The starting design is an 84-residue minibinder that rests its third and fourth helices against a thioesterase from Gammaproteobacteria.

Target sequence: MTVTKDIYFQNEDWGDVAIQHNGQVHHFSNLMCLISFLQSFYGQEFNLIEVNDDNYHSLQQSGAFDDQ

Starting binder: SNGSSAEILAVIAENVNKILKGEGDEKELIESLAKFLAEQTDSAGEAAELLREFLENADVEDKEEAMNIIEDIGFRVAELMQQQ

Predicted complex (target, then binder):
């Protein structure tokens, strides 16, 4: 069974998108740059999930931002 | 690309294997390899493909740990290449 990688990103006020991986934050110039990189690295085996004010606390409680 | 794939893959293998053995400082090795890849490839996508190729052909005992290391390197390369 293939495990698809969940990638959590958020839009920055200045136009970048930020992701968190292994407790570190990485910035991309825009969403298309992030998608292009993810496709090169994971192929089609990733889920891209937007973090916003509506789901931030729910995602935090589920451990989405934990280094584990 | 600026270097041959075989030469780049050899550098990836050397540095990732050092990390897996616990030799040296992991964060410094990741940063050094990420800078090397940013210099030797034309795009973050090209670097990602080389990192994946290493992992697919790797003779390593713990591929999950190797994958985590490769992910850290790849995201750092992508970040470095966008600072220009």
């Amino acid at each position: 069974m293939t495990v698809t990688k969940d990638i959590y990103f958020q839009n920055e006020d200045w136009g970048d998108v930020a992701i968190q991986h292994n407790g570190q934050v990485h910035h991309f110039s825009n969403l298309m740059c992030l998608i292009s990189f993810l496709q090169s690295f994971y192929g089609q085996e990733f889920n891209l999930i937007e973090v916003n004010d509506d789901n931030y606390h729910s995602l935090q409680q589920s451990g989405a931002f934990d280094d584990q | 690309s600026n270097g041959s794939s075989a030469e780049i893959l050899a550098v990836i293998a050397e540095n990732v294997n050092k990390i897996l053995k616990g030799e040296g400082d992991e964060k410094e090795l990741i940063e050094s390899l990420a800078k090397f890849l940013a210099e030797q490839t034309d795009s973050a996508g090209e670097a990602a493909e080389l990192l994946r190729e290493f992992l697919e052909n790797a003779d390593v005992e713990d591929k999950e740990e190797a994958m985590n290391i490769i992910e850290d390197i790849g995201f750092r390369v992508a970040e470095l290449m966008q600072q220009q």

Binder residues Ala48, Leu51, Met67 and Ile70 gather around Phe41 on a target helix, while binder Phe75 reaches from that helix to the neighbouring strands. Polar links include a salt bridge from binder Glu71 to target Lys5.

All structures and binding changes here are computed, not measured. Each variant modifies the running best, initially the starting design, and residues belong to the binder unless marked as the target's.

## Positions 71 and 75

Glu71 pairs with target Lys5 and hydrogen-bonds to target His21 and Tyr42, while Phe75 nestles among target residues including Ile19, His26 and Phe37. Could p.Glu71Asn with p.Phe75Ile give the binder a tighter hold?

No, the predicted hold is far looser, with no reliable placement of the binder. Losing the charge, the aromatic ring or both probably explains it.

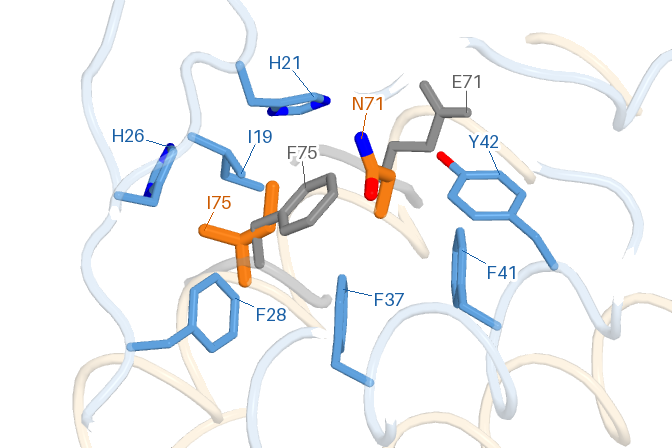
p.Phe75Ile and p.Glu71Asn, with old side chains gray, new ones orange and target residues, including His21, Phe37 and Tyr42, blue. Throughout, dashed lines are the polar contacts of just the one model drawn; a bond that most other predictions lack is treated as absent in the text.

## Positions 52 and 71

Arg52 lies against target Phe41 and bonds to its backbone; Glu71 supplies the salt bridge. Is p.Arg52Gln with p.Glu71Phe harmful or helpful to the complex?

Very harmful, the prediction says, and no convincing complex emerges. Phenylalanine cannot replace glutamate's polar bonds, and glutamine may lack arginine's reach.

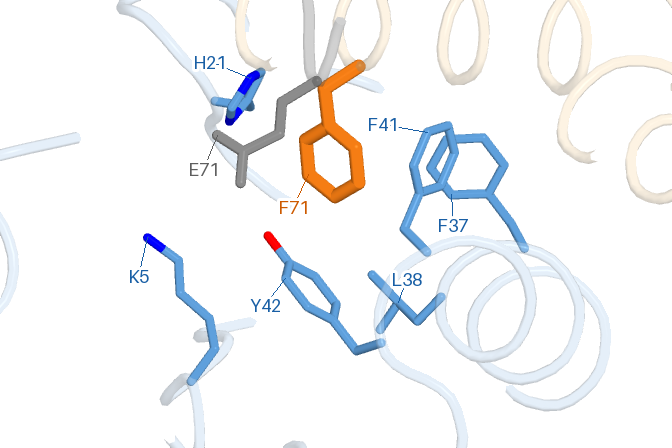
p.Glu71Phe beside target Lys5, His21, Phe41 and Tyr42.

## Positions 78 and 79

On helix 4, Ala78 touches target Phe28 and Phe37, and Glu79 hydrogen-bonds to target His26. Should we keep or toss p.Ala78Leu with p.Glu79Asp?

Keep; predicted binding improves, making this the running best. Leu78 also reaches target His26, and Asp79 retains the hydrogen bond. Leucine may fill the aromatic patch better, or the shorter acid may bond more steadily, but neither is tested alone.

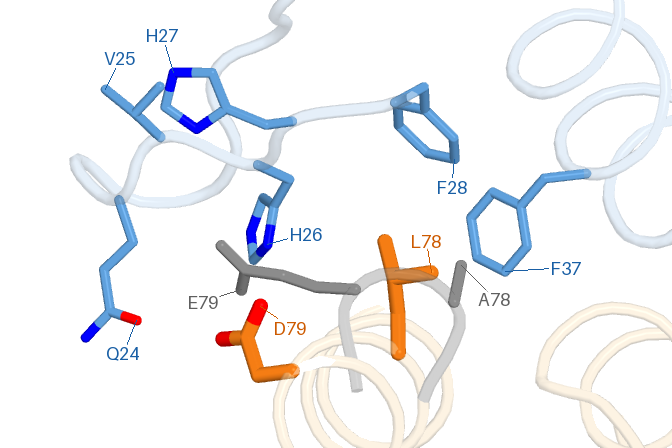
p.Ala78Leu and p.Glu79Asp with target His26, Phe28 and Phe37.

## Positions 45 and 78

The backbone of Gly45, on helix 3, bonds to target Ser40, and Leu78 meets target His26, Phe28 and Phe37. Is p.Gly45Pro with p.Leu78Ala expected to enhance or reduce affinity?

It is expected to do neither, so the running best stays. Pro45 leans on target Ser36 and Phe37, while Ala78 gives up target His26. Gain and loss may cancel.

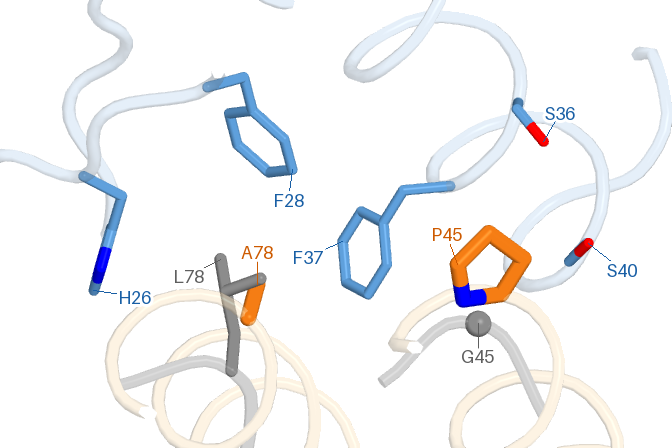
p.Leu78Ala and p.Gly45Pro with target His26, Phe28, Ser36 and Phe37.

## Positions 52, 71, 75 and 82

Arg52 and Gln82 now bond to the target backbone at Ser40 and His27 respectively. Glu71 engages target Lys5, and Phe75 covers target Ile19 and nearby rings. Does binding survive p.Arg52Val, p.Glu71His, p.Phe75Asn and p.Gln82Tyr intact?

No, it is predicted to weaken greatly, leaving the binder's position uncertain. Removing polar anchors and a large hydrophobic ring together is probably too much.

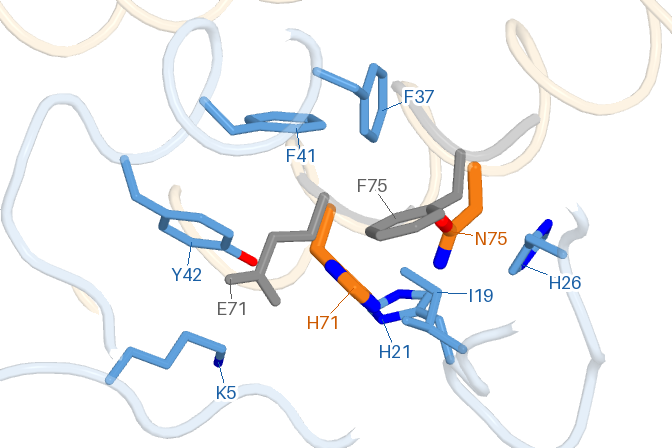
p.Phe75Asn and p.Glu71His, overlaid on the earlier pose, near target Lys5, Ile19 and Tyr42.

## Positions 3, 35, 57 and 66

Gly3 lies in a loop, and Lys35, Asn57 and Ala66 in helices, all without lasting target contact. Could p.Gly3Leu, p.Lys35Arg, p.Asn57Lys and p.Ala66Leu tighten the hold?

No, the modelled hold stays similar, and none is carried forward. The replacements also stay off the interface, which likely explains the indifference.

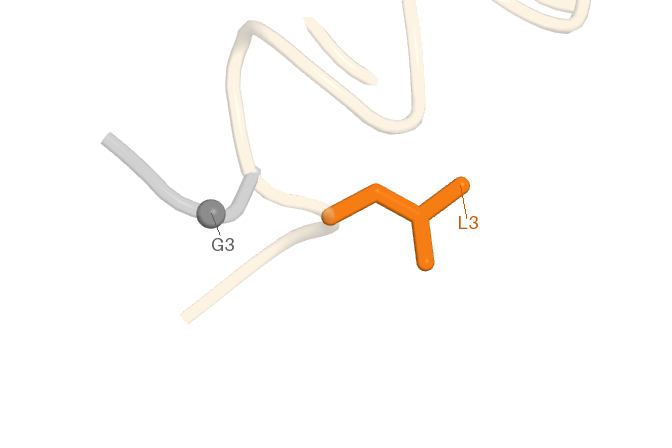
p.Gly3Leu, with the old binder overlaid on the new pose and no target residue near enough to draw.

## Positions 71 and 72

Glu71 bonds to target Lys5 and Tyr42, and Asp72 to target His21 and Asn22. Is p.Glu71Met with p.Asp72Asn harmful or helpful?

Harmful to predicted binding. Met71 settles against target His21, Phe41 and Tyr42, while Asn72 bonds only to target His21. Hydrophobic contact apparently cannot repay the lost salt bridge and hydrogen bonds.

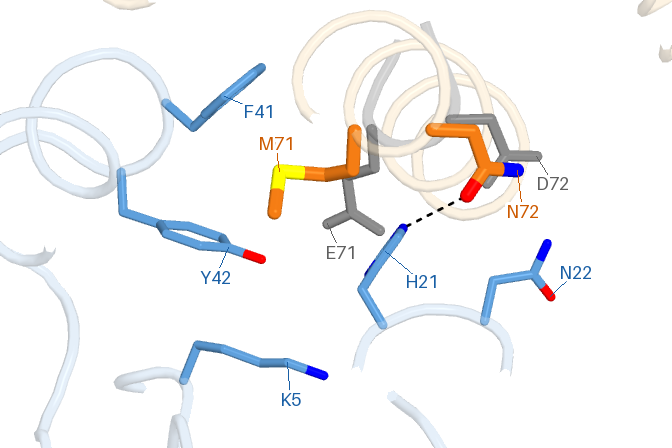
p.Glu71Met and p.Asp72Asn with target Lys5, His21, Asn22 and Tyr42.

## Positions 49 and 78

Glu49 rests on target Ser40, and Leu78 on target His26, Phe28 and Phe37. Is p.Glu49Pro with p.Leu78Arg one to keep or toss?

Toss; computed binding worsens. Pro49 still meets target Ser40, but Arg78 loses target His26. Proline may strain helix 3, and a charge may sit poorly among the rings.

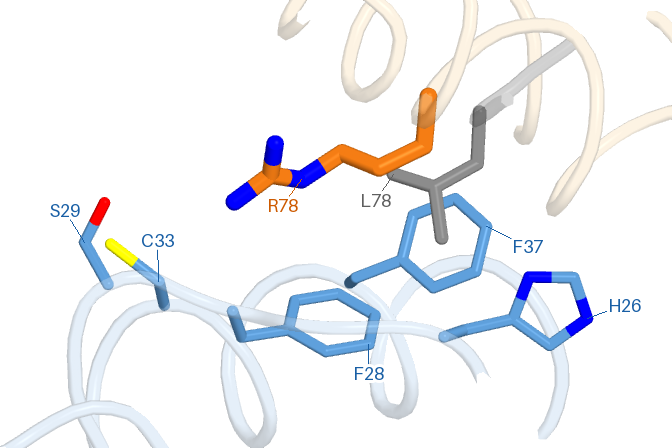
p.Leu78Arg beside target His26, Phe28 and Phe37.

## Positions 3, 45, 63 and 74

Gly3 and Lys63 have no regular target partner, Gly45 bonds through its backbone to target Ser40, and Gly74 only grazes target Phe37 and Phe41. Should we expect p.Gly3Leu, p.Gly45Glu, p.Lys63Glu and p.Gly74Leu to enhance or reduce affinity?

They are expected to enhance it greatly, and all enter the running best. Leu74 presses on target Phe37 and Phe41, and Glu45 on target Phe37 and Ser40. Leucine plausibly fills a gap, and replacing helical glycines may steady the fold, though the credit cannot be divided.

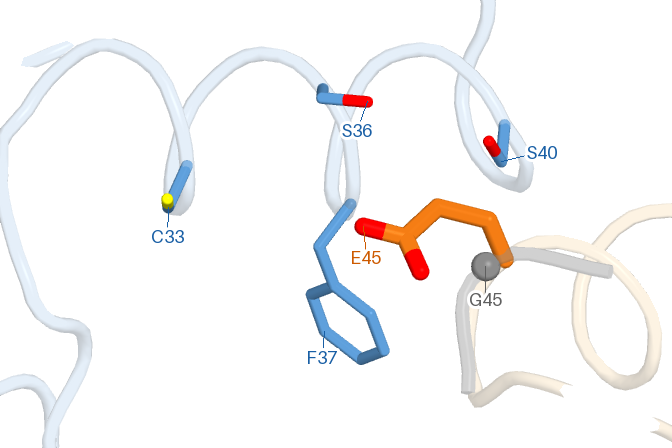
p.Gly45Glu with target Cys33, Ser36, Phe37 and Ser40.

## Positions 26, 44, 60 and 70

Ala44 touches target Phe37 and Ile70 touches target Phe41, while Glu26 and Val60 lie outside the interface. Does binding survive p.Glu26Arg, p.Ala44Ile, p.Val60Ile and p.Ile70Leu intact?

Yes, and it is predicted to improve, so this becomes the running best. Ile44 and Leu70 keep the same partners, perhaps fitting their rings more snugly. Glu45 also trades its contact with target Phe37 for a hydrogen bond to target Ser36.

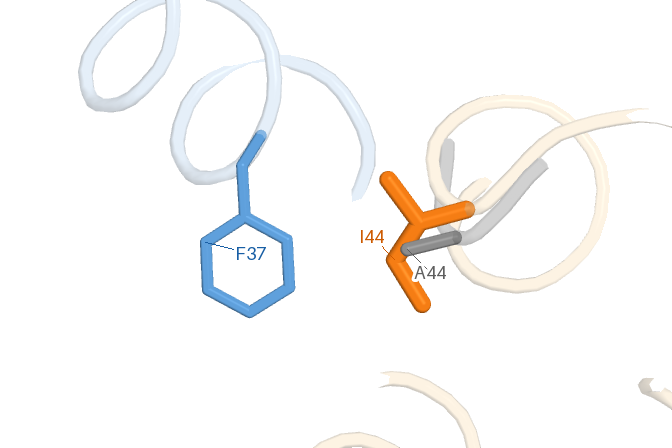
p.Ala44Ile next to target Phe37.

## Positions 45, 52, 71 and 78

Glu45 bonds to target Ser36, Arg52 to the target backbone at Gln39 and Ser40, and Glu71 to target Lys5; Leu78 covers the patch around target Phe28. Could p.Glu45Gln, p.Arg52Trp, p.Glu71Ser and p.Leu78Trp give a tighter hold?

No, a far looser one is predicted. The binder docks differently, with Gln45 at target Phe46, Trp52 at target Met32, Ser71 at target Asn30 and Trp78 at target Phe9. Added bulk and lost polar anchors probably spoil the original fit.

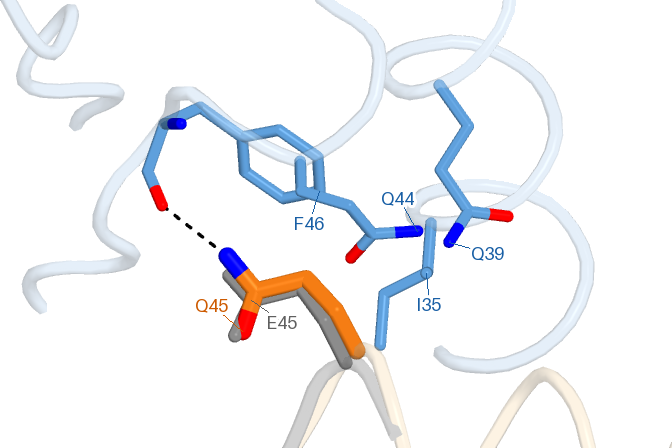
p.Glu45Gln, with the old binder overlaid on the new pose, near target Ile35, Gln39 and Phe46.

## Positions 48, 52, 70 and 78

Ala48, Arg52 and Leu70 flank target Phe41, while Leu78 lies against target His26, Phe28 and Phe37. Do p.Ala48Tyr, p.Arg52Tyr, p.Leu70Thr and p.Leu78Lys harm or help the complex?

They harm it severely in the prediction, which finds no trustworthy arrangement. The tyrosines may crowd the target helix, while threonine and lysine offer its rings poorer hydrophobic partners.

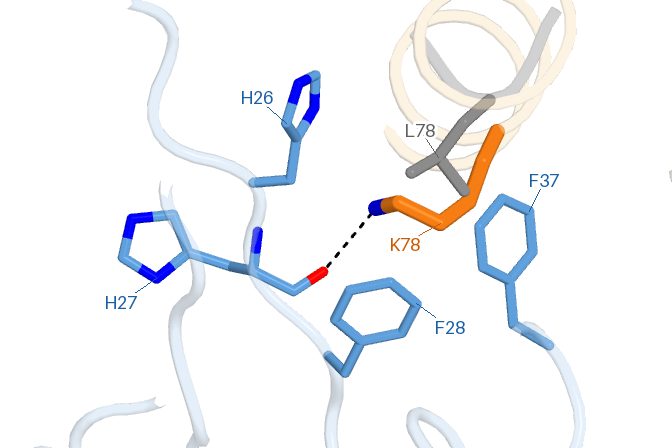
p.Leu78Lys with target His26, His27, Phe28 and Phe37.

## Positions 51, 67, 78 and 79

Leu51 and Met67 touch target Phe41, and both Leu78 and Asp79 engage target His26. Do we keep or toss p.Leu51Ile, p.Met67Val, p.Leu78Ser and p.Asp79Thr?

Toss; predicted binding worsens sharply, and no dependable docking remains. Isoleucine, valine and threonine branch near the backbone, which can strain helices, and serine probably leaves the aromatic patch uncovered.

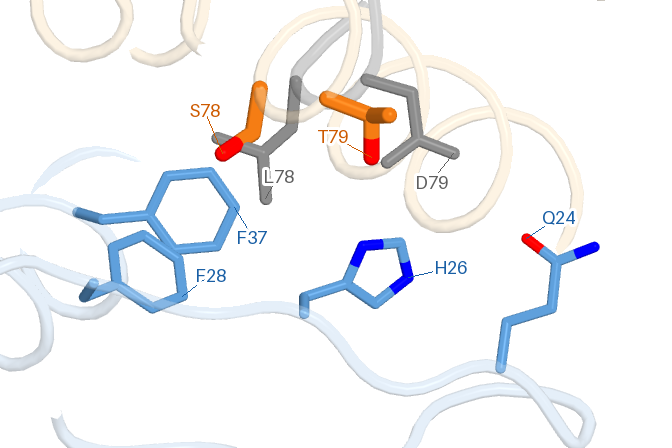
p.Leu78Ser and p.Asp79Thr with target Gln24, His26, Phe28 and Phe37.

## Positions 70 and 79

Leu70 sits against target Phe41, and Asp79 hydrogen-bonds to target His26. Is p.Leu70His with p.Asp79Glu expected to be affinity-enhancing or affinity-reducing?

Expected to be strongly reducing. Both keep their partners, but Glu79 makes no hydrogen bond, and Glu45 lets go of target Ser36 and Ser40. Since Glu79 does form that bond in the starting design, polar histidine in a hydrophobic cluster is the likelier culprit.

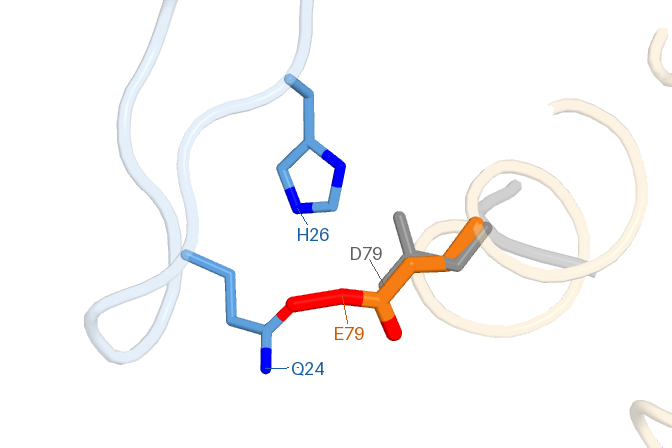
p.Asp79Glu beside target Gln24 and His26.

## Positions 48 and 51

Ala48 fits against target Ser40 and Phe41, and Leu51 shares the same ring. Does binding survive p.Ala48Ser with p.Leu51Met intact?

No, modelled binding weakens greatly. Ser48 adds hydrogen bonds to target Ser40 and the backbone of target Phe41, but Met51 scarcely reaches that ring and Glu45 loses target Ser36. New hydrogen bonds seem a poor exchange for close hydrophobic fit.

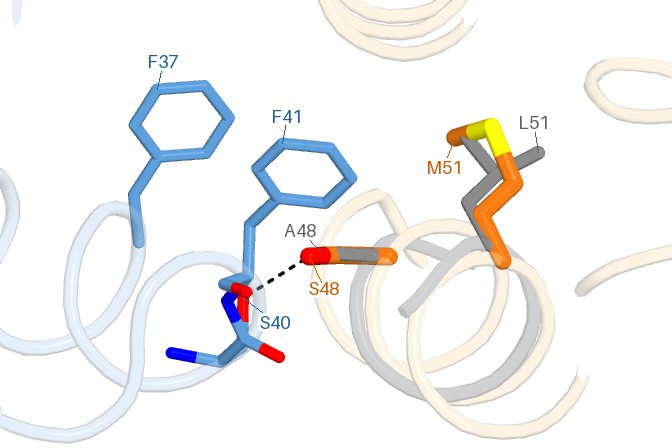
p.Ala48Ser and p.Leu51Met with target Phe37, Ser40 and Phe41.

## Positions 49, 51, 52 and 64

Glu49 meets target Ser40, Leu51 meets target Phe41, Arg52 bonds to the target backbone, and Glu64 has no steady partner. Could p.Glu49His, p.Leu51Phe, p.Arg52Ser and p.Glu64Phe tighten the hold?

No, the computed hold is much looser. Phe51 keeps its contact, but His49 and Ser52 merely brush target Ser40. Serine is probably too short to replace arginine's bonds near the end of the target helix.

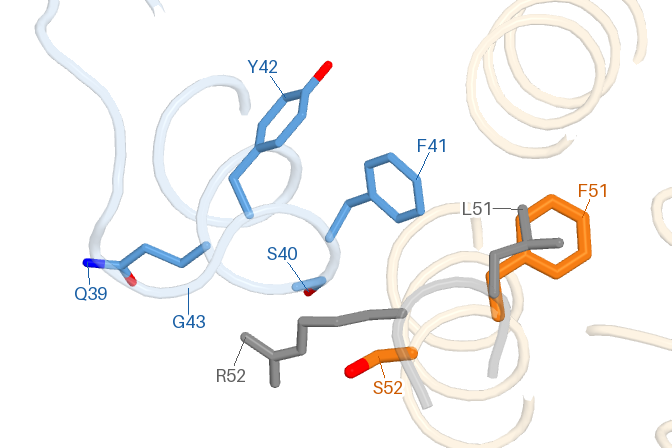
p.Arg52Ser and p.Leu51Phe with target Gln39, Ser40 and Phe41.

## Positions 49 and 71

Glu49 touches target Ser40, while Glu71 bonds to target Lys5 and Tyr42. Is p.Glu49Gln with p.Glu71His harmful or helpful?

Very harmful to predicted binding. Gln49 hardly meets target Ser40. His71 touches target His21 and still bonds to target Tyr42, but the salt bridge disappears, suggesting that the negative charge matters here.

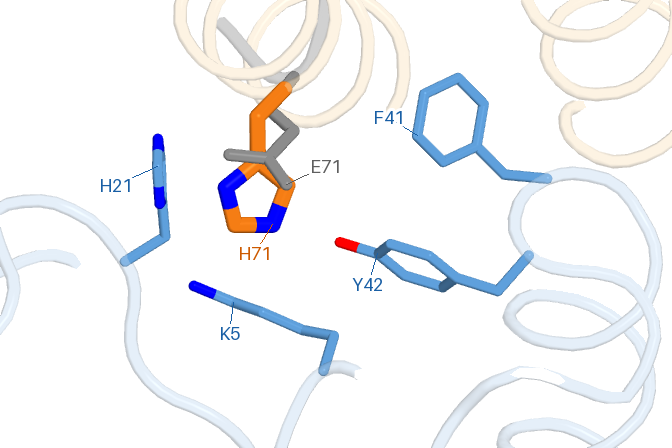
p.Glu71His among target Lys5, His21, Phe41 and Tyr42.

## Positions 49 and 64

Glu49 lies against target Ser40, and Glu64 makes no persistent target contact. Keep or toss p.Glu49Arg with p.Glu64Asn, binding-wise?

Either; predicted binding is about the same, and the running best stands. Arg49 retains target Ser40, and Asn64 just skims target Met1. The contact at position 49 apparently does not depend on the sign of the charge.

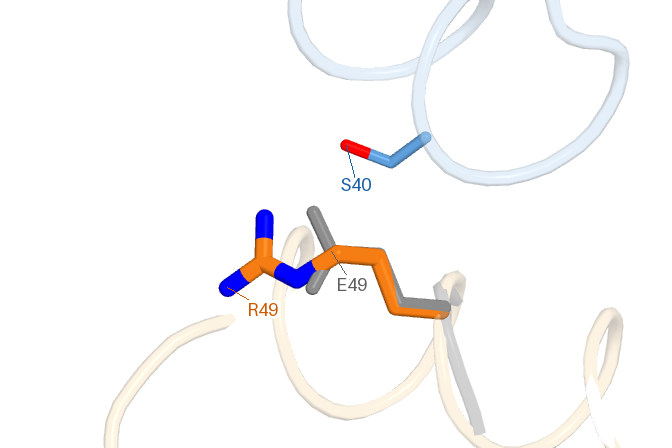
p.Glu49Arg next to target Ser40.

## Positions 49, 63, 64 and 75

Glu49 contacts target Ser40, Glu63 and Glu64 lie off the interface, and Phe75 sits among target Ile19, His21, His26 and Phe37. Are p.Glu49Gln, p.Glu63Leu, p.Glu64Arg and p.Phe75Ser expected to enhance or reduce affinity?

They are expected to reduce it greatly, and the binder finds no clear resting place. Losing the large ring is the likeliest cause, although it is never tested alone.

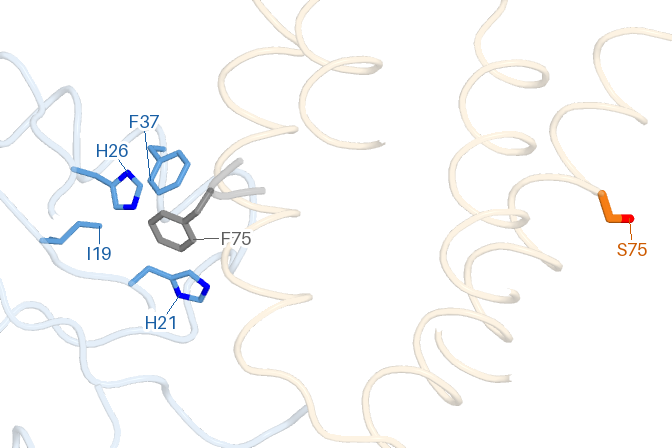
p.Phe75Ser, overlaid on the earlier pose, with target Ile19, His21, His26 and Phe37.

## What the target wants

The overall best is the variant that adds p.Glu26Arg, p.Ala44Ile, p.Val60Ile and p.Ile70Leu. It inherits p.Ala78Leu, p.Glu79Asp, p.Gly3Leu, p.Gly45Glu, p.Lys63Glu and p.Gly74Leu. Its interface is confidently modelled, and it is predicted to bind far better than the starting design.

Final binder: SNLSSAEILAVIAENVNKILKGEGDRKELIESLAKFLAEQTDSIEEAAELLREFLENADIEDEEEAMNILEDILFRVLDLMQQQ

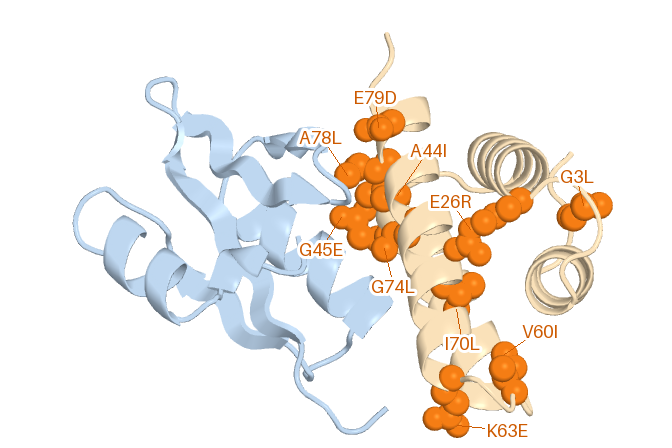
The final complex, with the target pale blue, the binder pale orange and side chains that differ from the start as orange spheres.

The predictions favor hydrophobic cover for target Phe28, Phe37 and Phe41, supplied by Ile44, Met67 and leucines at 51, 70, 74 and 78. They also favor a small alanine at 48 and a phenylalanine at 75, between the target's helix and strands. Around this core they favor Glu71 paired with target Lys5, Arg52 reaching the target backbone, and acids at 45, 72 and 79 bonding to target Ser36, His21 and His26 respectively. Position 49 and several sites outside the interface appear more forgiving.

Because substitutions come in groups, these preferences are inferences. Still, the predictions argue against removing the charge at 71 or the ring at 75, replacing Arg52, or putting polar side chains at 48, 70 or 78.